A glutamate projects from a helix of the target, a DUF7832 domain-containing protein from Methylococcaceae, into the face of a 112-residue nanobody. Every structure and outcome here is computed, so scoring well reflects predicted interface quality, unconfirmed by experiment.

Target sequence, possibly one domain of the protein: MSYDQGYWHTDECSKQGLPEENAATHIAVYVLWCIKRNFLSDEMEQLDPEALRQVRGGQLSAAQYFENSMDWKFGEWCLNDAGNQFTLAYYDNYLADIYQYFPSIVYGKWSELDANSVTEFLDSKYLDFTQGKFRKKKPWWRFW

Starting nanobody: EVQLVESGGGLVQAGGSLRLSCVASGITSGMIYMAWYRQPPGNERDWVATIFRDRTVYADSVKGRFTVSRDNAKNTLYLQMNSLEPEDTATYYCWDHYNEIWGQGTLVTVSS

The two are predicted to dock like this:
Amino acid sequence: MSYDQGYWHTDECSKQGLPEENAATHIAVYVLWCIKRNFLSDEMEQLDPEALRQVRGGQLSAAQYFENSMDWKFGEWCLNDAGNQFTLAYYDNYLADIYQYFPSIVYGKWSELDANSVTEFLDSKYLDFTQGKFRKKKPWWRFW
Amino acid sequence: EVQLVESGGGLVQAGGSLRLSCVASGITSGMIYMAWYRQPPGNERDWVATIFRDRTVYADSVKGRFTVSRDNAKNTLYLQMNSLEPEDTATYYCWDHYNEIWGQGTLVTVSS
């Protein structure tokens, strides 16, 4: 089951006159955070280990990794149990939160974003989740 | 309509072999991103093996014993299972990552 796909956002990204590759920037930032947290599943760790090593070493962007190694699809099979427990609870709120607090990453160019600010924000949300403070903030609906 | 149908499950003694098949109907994508999962009795689904493009990857518990392959002309994914152990007892499911669909499963029982 997919949480998100770059393909789901290409029409809206194009309507805004932006490069198609920008359709998945917000997903790639979340994926980068999952990589930093060691939330990838065994399956995902084994599919393209050279690319993962390059992402962890800073030689390959998470945007390129998400497109080329994950086929622009982010779903339950990508994460281990810890990653899925959080992502199932939070991802609908993540889409609302990035629109509200980090609008520049929505269809933003990867090379121009401050990924660290978003991953620090996600660390804060994950901490809240582990402390039992986390709730859904609003019903999910798709803008794109 | 896309459907996946697994077959080839059954009862086998430890050390034995089975070959599972997953036939895809209504799909023409070439089975680019396919996987096998299994669900042991009373447990959650576990990843077994994946084909992605020209790569095959395996869970550590099955490496060297299981082989995933596909025949695109027949729209069929295979899982060859050798040196079966009682721990391999599970319902085996075919998963299509591209269409995000499961098969119905086929039961494999490995007796000691």
């Amino acid at each position: 089951m997919s949480y998100d796909q770059g393909y789901w956002h290409t029409d809206e990204c194009s309507k805004q006159g932006l490069p198609e590759e920008n359709a998945a920037t917000h997903i790639a930032v979340y994926v980068l955070w999952c990589i930093k947290r060691n939330f990838l599943s065994d399956e995902m760790e084994q599919l393209d280990p050279e690319a993962l090593r390059q992402v962890r070493g800073g030689q390959l962007s998470a945007a390129q990794y998400f497109e080329n190694s994950m086929d622009w699809k982010f779903g339950e099979w990508c994460l281990n149990d810890a990653g899925n427990q959080f992502t199932l609870a939070y991802y609908d709120n993540y889409l609302a939160d990035i629109y509200q607090y980090f609008p520049s990453i929505v269809y933003g160019k990867w090379s121009e974003l401050d990924a660290n600010s978003v991953t620090e924000f996600l660390d804060s949300k994950y901490l809240d989740f582990t402390q039992g403070k986390f709730r859904k903030k609003k019903p999910w609906w798709r803008f794109w | 309509e896309v459907q996946l149908v697994e077959s080839g499950g059954g009862l086998v003694q430890a050390g034995g072999s089975l070959r599972l098949s997953c036939v895809a109907s209504g799909i023409t994508s070439g089975m680019i991103y396919m996987a096998w999962y299994r669900q042991p009795p009373g447990n959650e689904r576990d990843w077994v093996a994946t084909i992605f493009r020209d790569r095959t990857v395996y869970a550590d518990s099955v490496k060297g014993r299981f082989t995933v392959s596909r025949d695109n002309a027949k729209n069929t994914l295979y899982l060859q299972m050798n040196s079966l152990e009682p721990e391999d007892t599970a319902t085996y499911y075919c998963w299509d990552h591209y269409n995000e669909i499961w098969g119905q499963g086929t039961l494999v029982t490995v007796s000691s």

Numbering runs sequentially along each chain rather than by an antibody scheme. That glutamate is Glu43, and at the start it takes hydrogen bonds from the binder's Tyr37, Thr50 and His97. The binder's CDR2 loop lies over target Gln46, Leu47, Asp48 and Asp71, while CDR3 covers target Trp77 and the N-terminus. Each variant is built on, and compared with, the parent, the best design so far. All swaps are in the binder.

## Variant 1: position 100

Swapping glutamate 100 to glycine in CDR3 scores below the parent. The glutamate rests against target Met1, Ser2 and Trp77, and hydrogen-bonds to Ser2, its backbone, and Gln5. Glycine has no side chain to offer these partners, which may be why the variant cannot be placed reliably on the target.

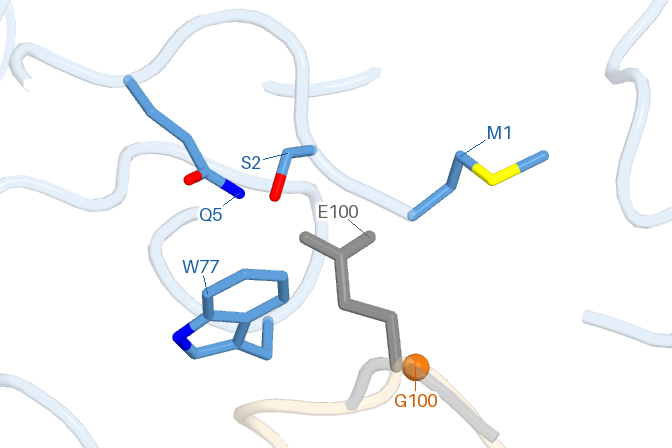
Glutamate 100 to glycine, with the old side chain in gray, the new residue in orange, and target Met1, Ser2, Gln5 and Trp77 in blue. Throughout, dashed lines are the polar contacts of just the one model drawn; only those that persist from model to model count as bonds in the text.

## Variant 2: position 32

With isoleucine 32 to aspartate in CDR1, the variant scores above the parent and replaces it. Neither residue keeps in contact with the target. Binder Arg53 gains a hydrogen bond to the backbone of target Asn68, so the effect may be indirect, but the contacts do not show how it arises.

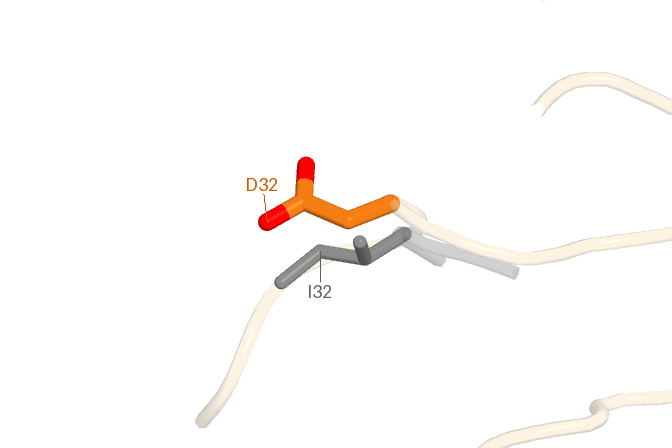
Isoleucine 32 to aspartate, with no target residue close enough to be drawn.

## Variant 3: position 33

Tyrosine 33 to arginine, also in CDR1, scores about level with the parent, which stays. The tyrosine lies against target Leu47 and Asp71, whereas arginine only grazes these and Met44, Ser69, Met70 and Trp77. Binder Phe52 loses touch with target Ser69, and binder Tyr98 with target Lys73. A positive charge near the target's Asp71 might offset the looser fit.

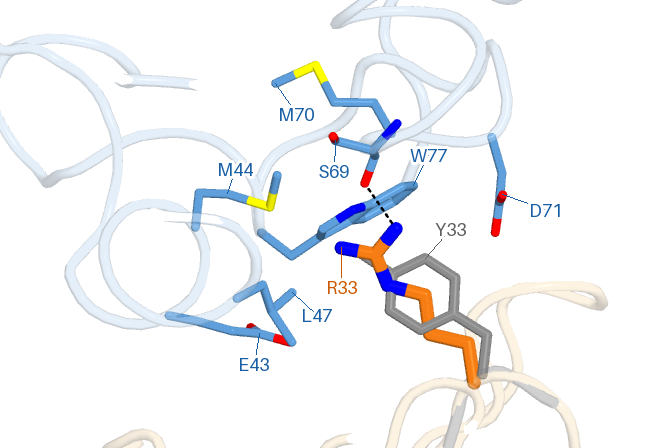
Tyrosine 33 to arginine, among target Glu43, Met44, Leu47, Ser69, Met70, Asp71 and Trp77.

## Variant 4: position 55

Changing arginine 55 to histidine in CDR2 drops the score far below the parent's. Arginine leans on target Asp48, forms a salt bridge with it, and hydrogen-bonds to the backbone of target Leu47. Histidine is shorter and mostly uncharged, so it probably cannot sustain that pairing, and no dependable binding arrangement emerges.

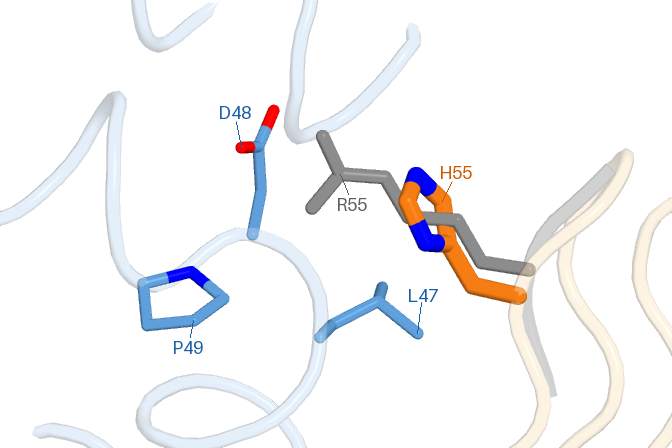
Arginine 55 to histidine, beside target Leu47, Asp48 and Pro49.

## Variant 5: positions 55 and 97

Arginine 55 to lysine and histidine 97 to tyrosine, in CDR2 and CDR3, together score above the parent, and both carry forward. Lysine keeps the salt bridge to target Asp48 but gives up arginine's other contacts. Tyrosine, like histidine a ring with a polar group, still hydrogen-bonds to target Glu43 and sits against target Trp77. Binder Tyr33 loses contact with target Leu47, and binder Trp47 with target Asp42. The contacts do not explain the gain, and neither swap can be credited alone.

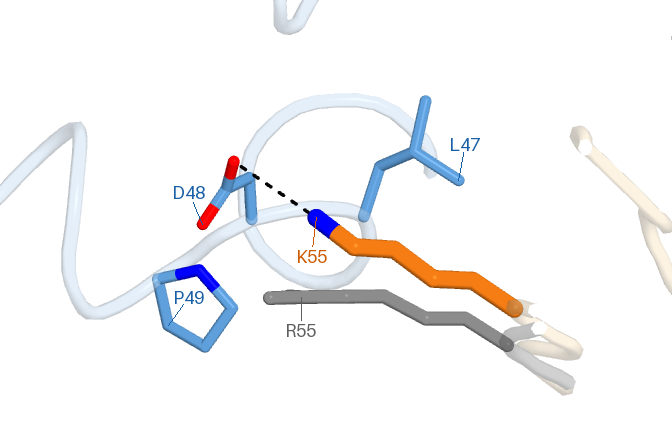
Arginine 55 to lysine, beside target Leu47, Asp48 and Pro49.

## Variant 6: position 33

The swap of tyrosine 33 to methionine scores far below the parent. Here the tyrosine rests on target Asp71 and hydrogen-bonds to target Trp77, while the methionine variant has no trustworthy placement. Since arginine was tolerated in an earlier parent, the position may need a long side chain with a polar end more than it needs a ring.

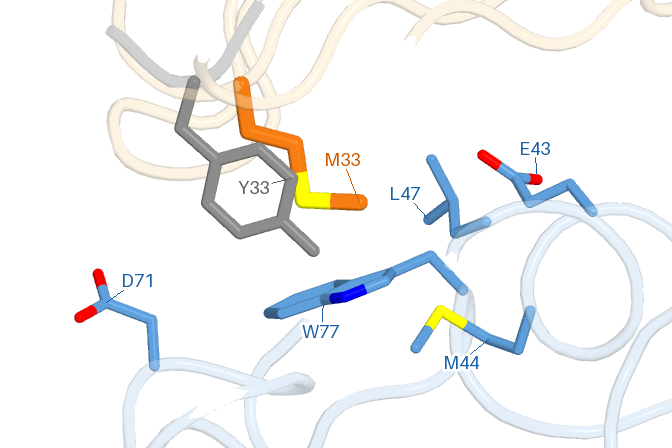
Tyrosine 33 to methionine, near target Glu43, Met44, Leu47, Asp71 and Trp77.

## Variant 7: position 100

Glutamate 100 to histidine leaves the variant scoring far below the parent. The glutamate touches target Met1 and Ser2 and hydrogen-bonds to Ser2 and Gln5; with histidine, the complex's arrangement is uncertain. A carboxylate can accept several hydrogen bonds at once, which a histidine ring is unlikely to reproduce.

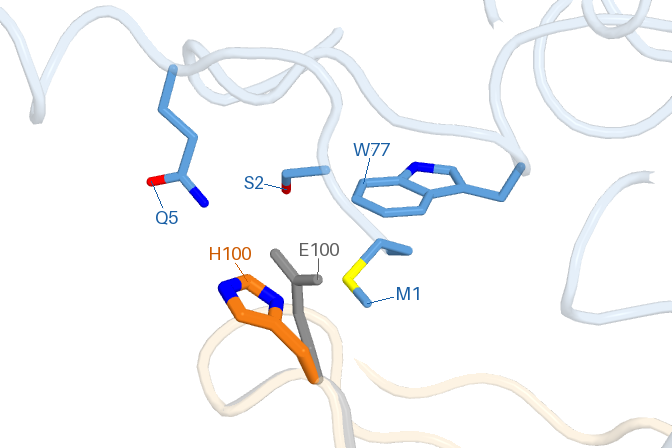
Glutamate 100 to histidine, with the variant laid onto the parent's pose near target Met1, Ser2, Gln5 and Trp77.

## Variant 8: position 97

For tyrosine 97 to methionine, the score falls far below the parent's. Methionine still lies against target Trp77 but loses the hydrogen bond to target Glu43. Binder Tyr33 and Phe52 also leave target Asp71 and Ser69 respectively, though binder Trp47 regains target Asp42. Histidine and tyrosine both supply a ring and a donor, suggesting that nonpolar contact alone is not enough.

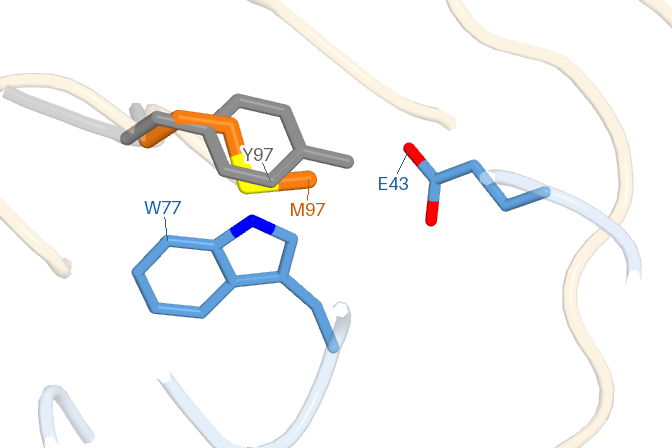
Tyrosine 97 to methionine, with target Glu43 and Trp77.

## Variant 9: position 57

Trimming valine 57 to alanine in CDR2 scores above the parent and is kept. Both residues touch target Gln46 and Leu47. With alanine, binder Thr50 and Lys55 also settle against target Leu47, and Lys55 against target Asp48. The smaller side chain seems to let the loop sit closer, outweighing the loss of binder Arg53's salt bridge to target Asp71 and binder Glu100's close fit with target Ser2.

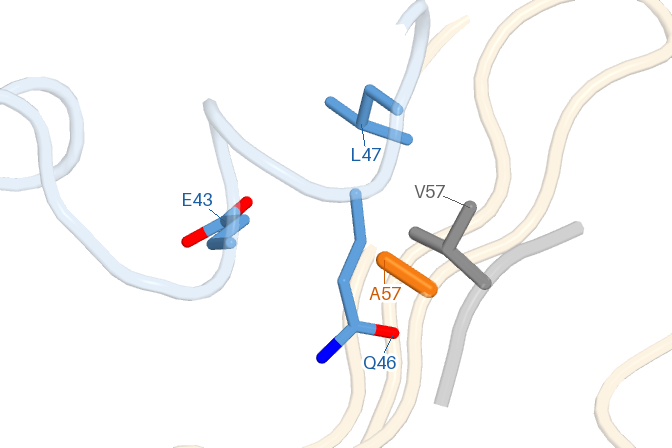
Valine 57 to alanine, near target Glu43, Gln46 and Leu47.

## Variant 10: position 55

Lysine 55 to phenylalanine scores far below the parent. The ring lies against target Leu47 and Asp48 as the lysine does, and binder Arg53 recovers its salt bridge to target Asp71, so lost contacts are not the explanation. The likelier cause is charge: arginine and lysine complement the target's Asp48, while phenylalanine, like neutral histidine, does not.

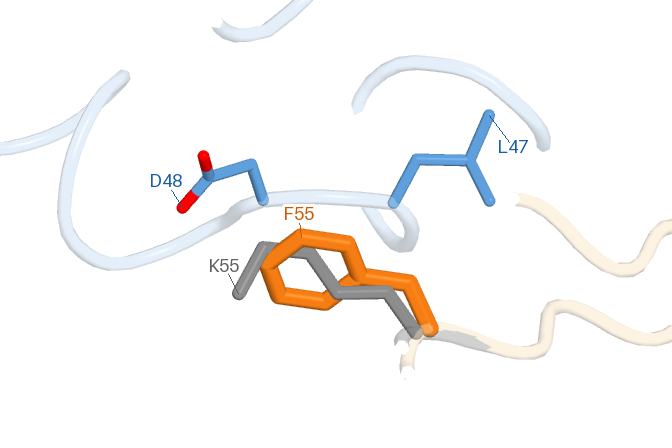
Lysine 55 to phenylalanine, with target Leu47 and Asp48.

## Variant 11: position 56

Swapping threonine 56 to isoleucine in CDR2 lifts the score above the parent's, and this variant becomes the parent. Threonine only brushes target Gln46 and Leu47, and isoleucine makes no lasting contact. Elsewhere, binder Tyr37 regains its hydrogen bond to target Glu43, binder Trp47 meets target Gln46, and binder Arg53 pairs with target Asp71. The benefit appears indirect, perhaps through the shape of the loop.

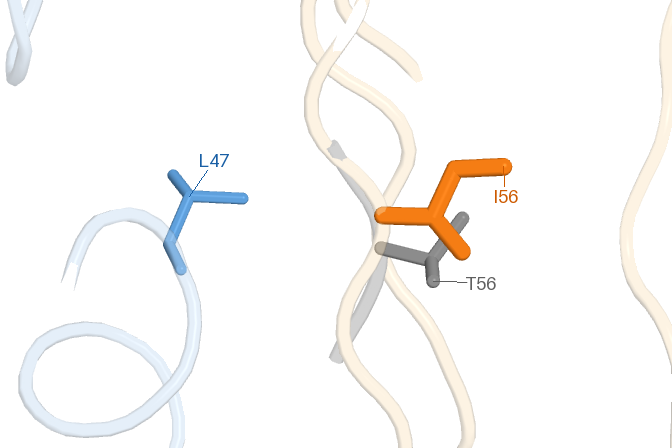
Threonine 56 to isoleucine, near target Leu47.

## Variant 12: position 50

With threonine 50 to lysine in CDR2, the variant scores far below the parent. Threonine hydrogen-bonds to target Glu43 and fits against it and Leu47. Lysine would complement the glutamate's charge, yet no reliable complex is predicted. Its long side chain is probably too much for a space that threonine fills.

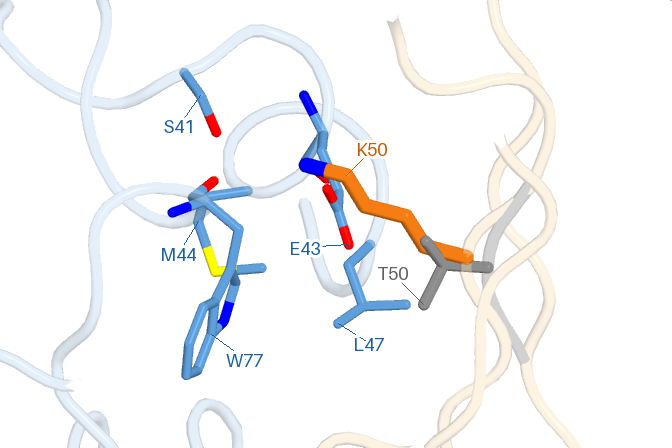
Threonine 50 to lysine, with the variant laid onto the parent's pose near target Ser41, Glu43, Met44, Leu47 and Trp77.

## Variant 13: positions 50 and 58

Two CDR2 swaps, threonine 50 to alanine and tyrosine 58 to threonine, together score far below the parent. Alanine loses the hydrogen bond to target Glu43 and the fit against Glu43 and Leu47. Position 58 only skims target Gln46 with either residue. Binder Phe52 trades target Ser69 and Asp71 for Met44. The missing hydroxyl at position 50 is a plausible cause, but this variant cannot separate the swaps.

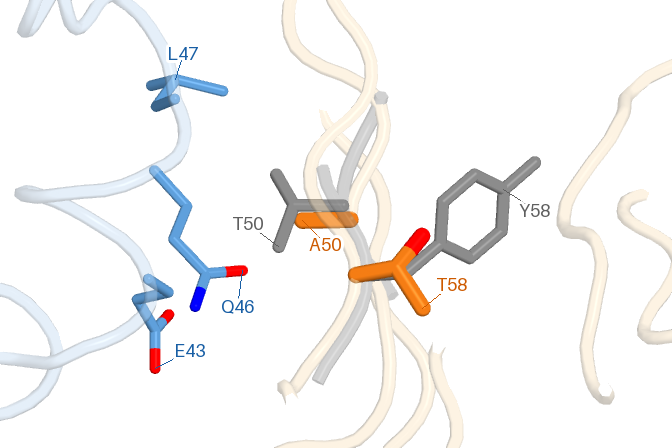
Threonine 50 to alanine and tyrosine 58 to threonine, with target Glu43, Gln46 and Leu47.

## Variant 14: position 100

Glutamate 100 to histidine, now on the current parent, again scores far below it. Histidine keeps a hydrogen bond to target Ser2 but loses those to the Ser2 backbone and Gln5, along with the snug fit against Met1 and Ser2. Binder Trp47 also leaves target Gln46, and binder Trp95 leaves target Trp77. A partial network apparently cannot replace the glutamate's.

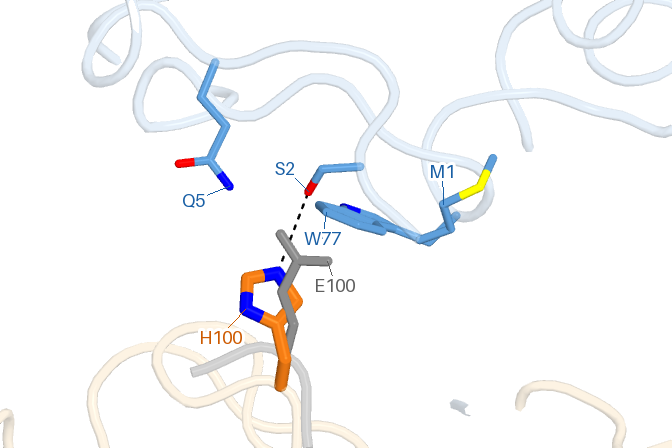
Glutamate 100 to histidine, near target Met1, Ser2, Gln5 and Trp77.

## Variant 15: position 100

Shortening glutamate 100 to aspartate puts the score far below the parent's. Aspartate keeps the charge but merely grazes target Met1, and the hydrogen bonds to target Ser2 and Gln5 disappear. One methylene shorter, it likely cannot reach them, so length seems to matter along with the carboxylate.

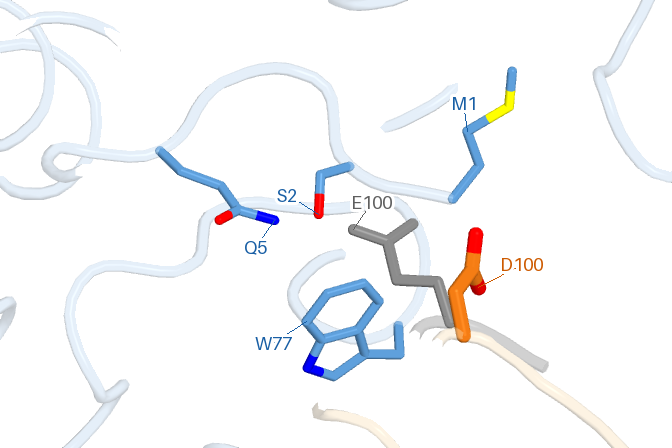
Glutamate 100 to aspartate, near target Met1, Ser2, Gln5 and Trp77.

## Variant 16: position 57

Returning alanine 57 to valine scores below the parent, so alanine stays. Valine still touches target Gln46 and Leu47, but binder Thr50 and Lys55 lose their fit against target Leu47, and Lys55 against target Asp48. These are the contacts alanine brought, which supports the idea that extra bulk holds the loop away.

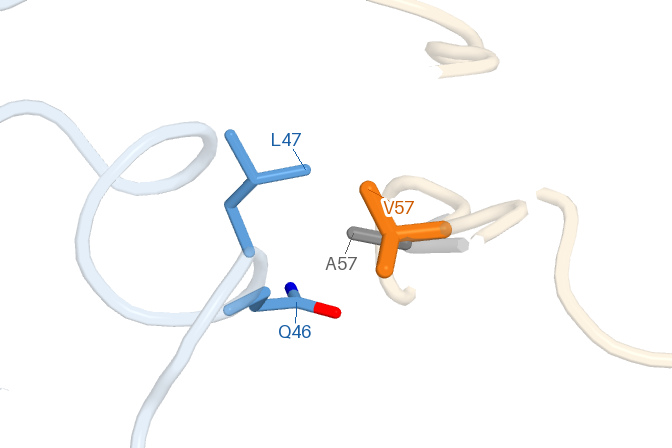
Alanine 57 to valine, with target Gln46 and Leu47.

## The resulting design

The best design is variant 11, which scores far above the start and has a confidently predicted interface. It carries isoleucine 32 to aspartate, arginine 55 to lysine, threonine 56 to isoleucine, valine 57 to alanine and histidine 97 to tyrosine.

Final sequence: EVQLVESGGGLVQAGGSLRLSCVASGITSGMDYMAWYRQPPGNERDWVATIFRDKIAYADSVKGRFTVSRDNAKNTLYLQMNSLEPEDTATYYCWDYYNEIWGQGTLVTVSS

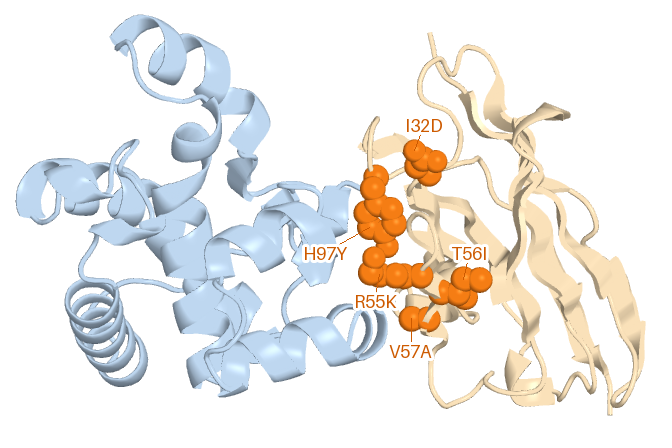
The whole final complex, with the target in pale blue, the binder in pale orange and side chains that differ from the start as orange spheres.

## What this target wants

The predictions favor hydrogen-bond donors around target Glu43, supplied by binder Tyr37, Thr50 and Tyr97. Position 50 appears to need a compact polar side chain, and position 97 a polar ring that also lies against target Trp77, as binder Trp95 does. At the target's N-terminus, they favor glutamate at binder position 100, with the reach to engage Ser2 and Gln5.

Along CDR2, they favor a long, positive side chain at 55 facing target Asp48, and a small one at 57 beside target Gln46 and Leu47. Binder Tyr33, Phe52 and Arg53 meet target Asp71, and binder Trp47 covers target Asp42, Glu43 and Gln46, though of these only position 33 was varied, where a polar end seems to help. Binder Asp32 and Ile56 are favored without steady contacts of their own.

The predictions argue against methionine at binder positions 33 or 97, lysine at 50, histidine or phenylalanine at 55, extra bulk at 57, and glycine, histidine or aspartate at 100. Matching the target's charge appears to help only when the side chain also has the length to suit its place.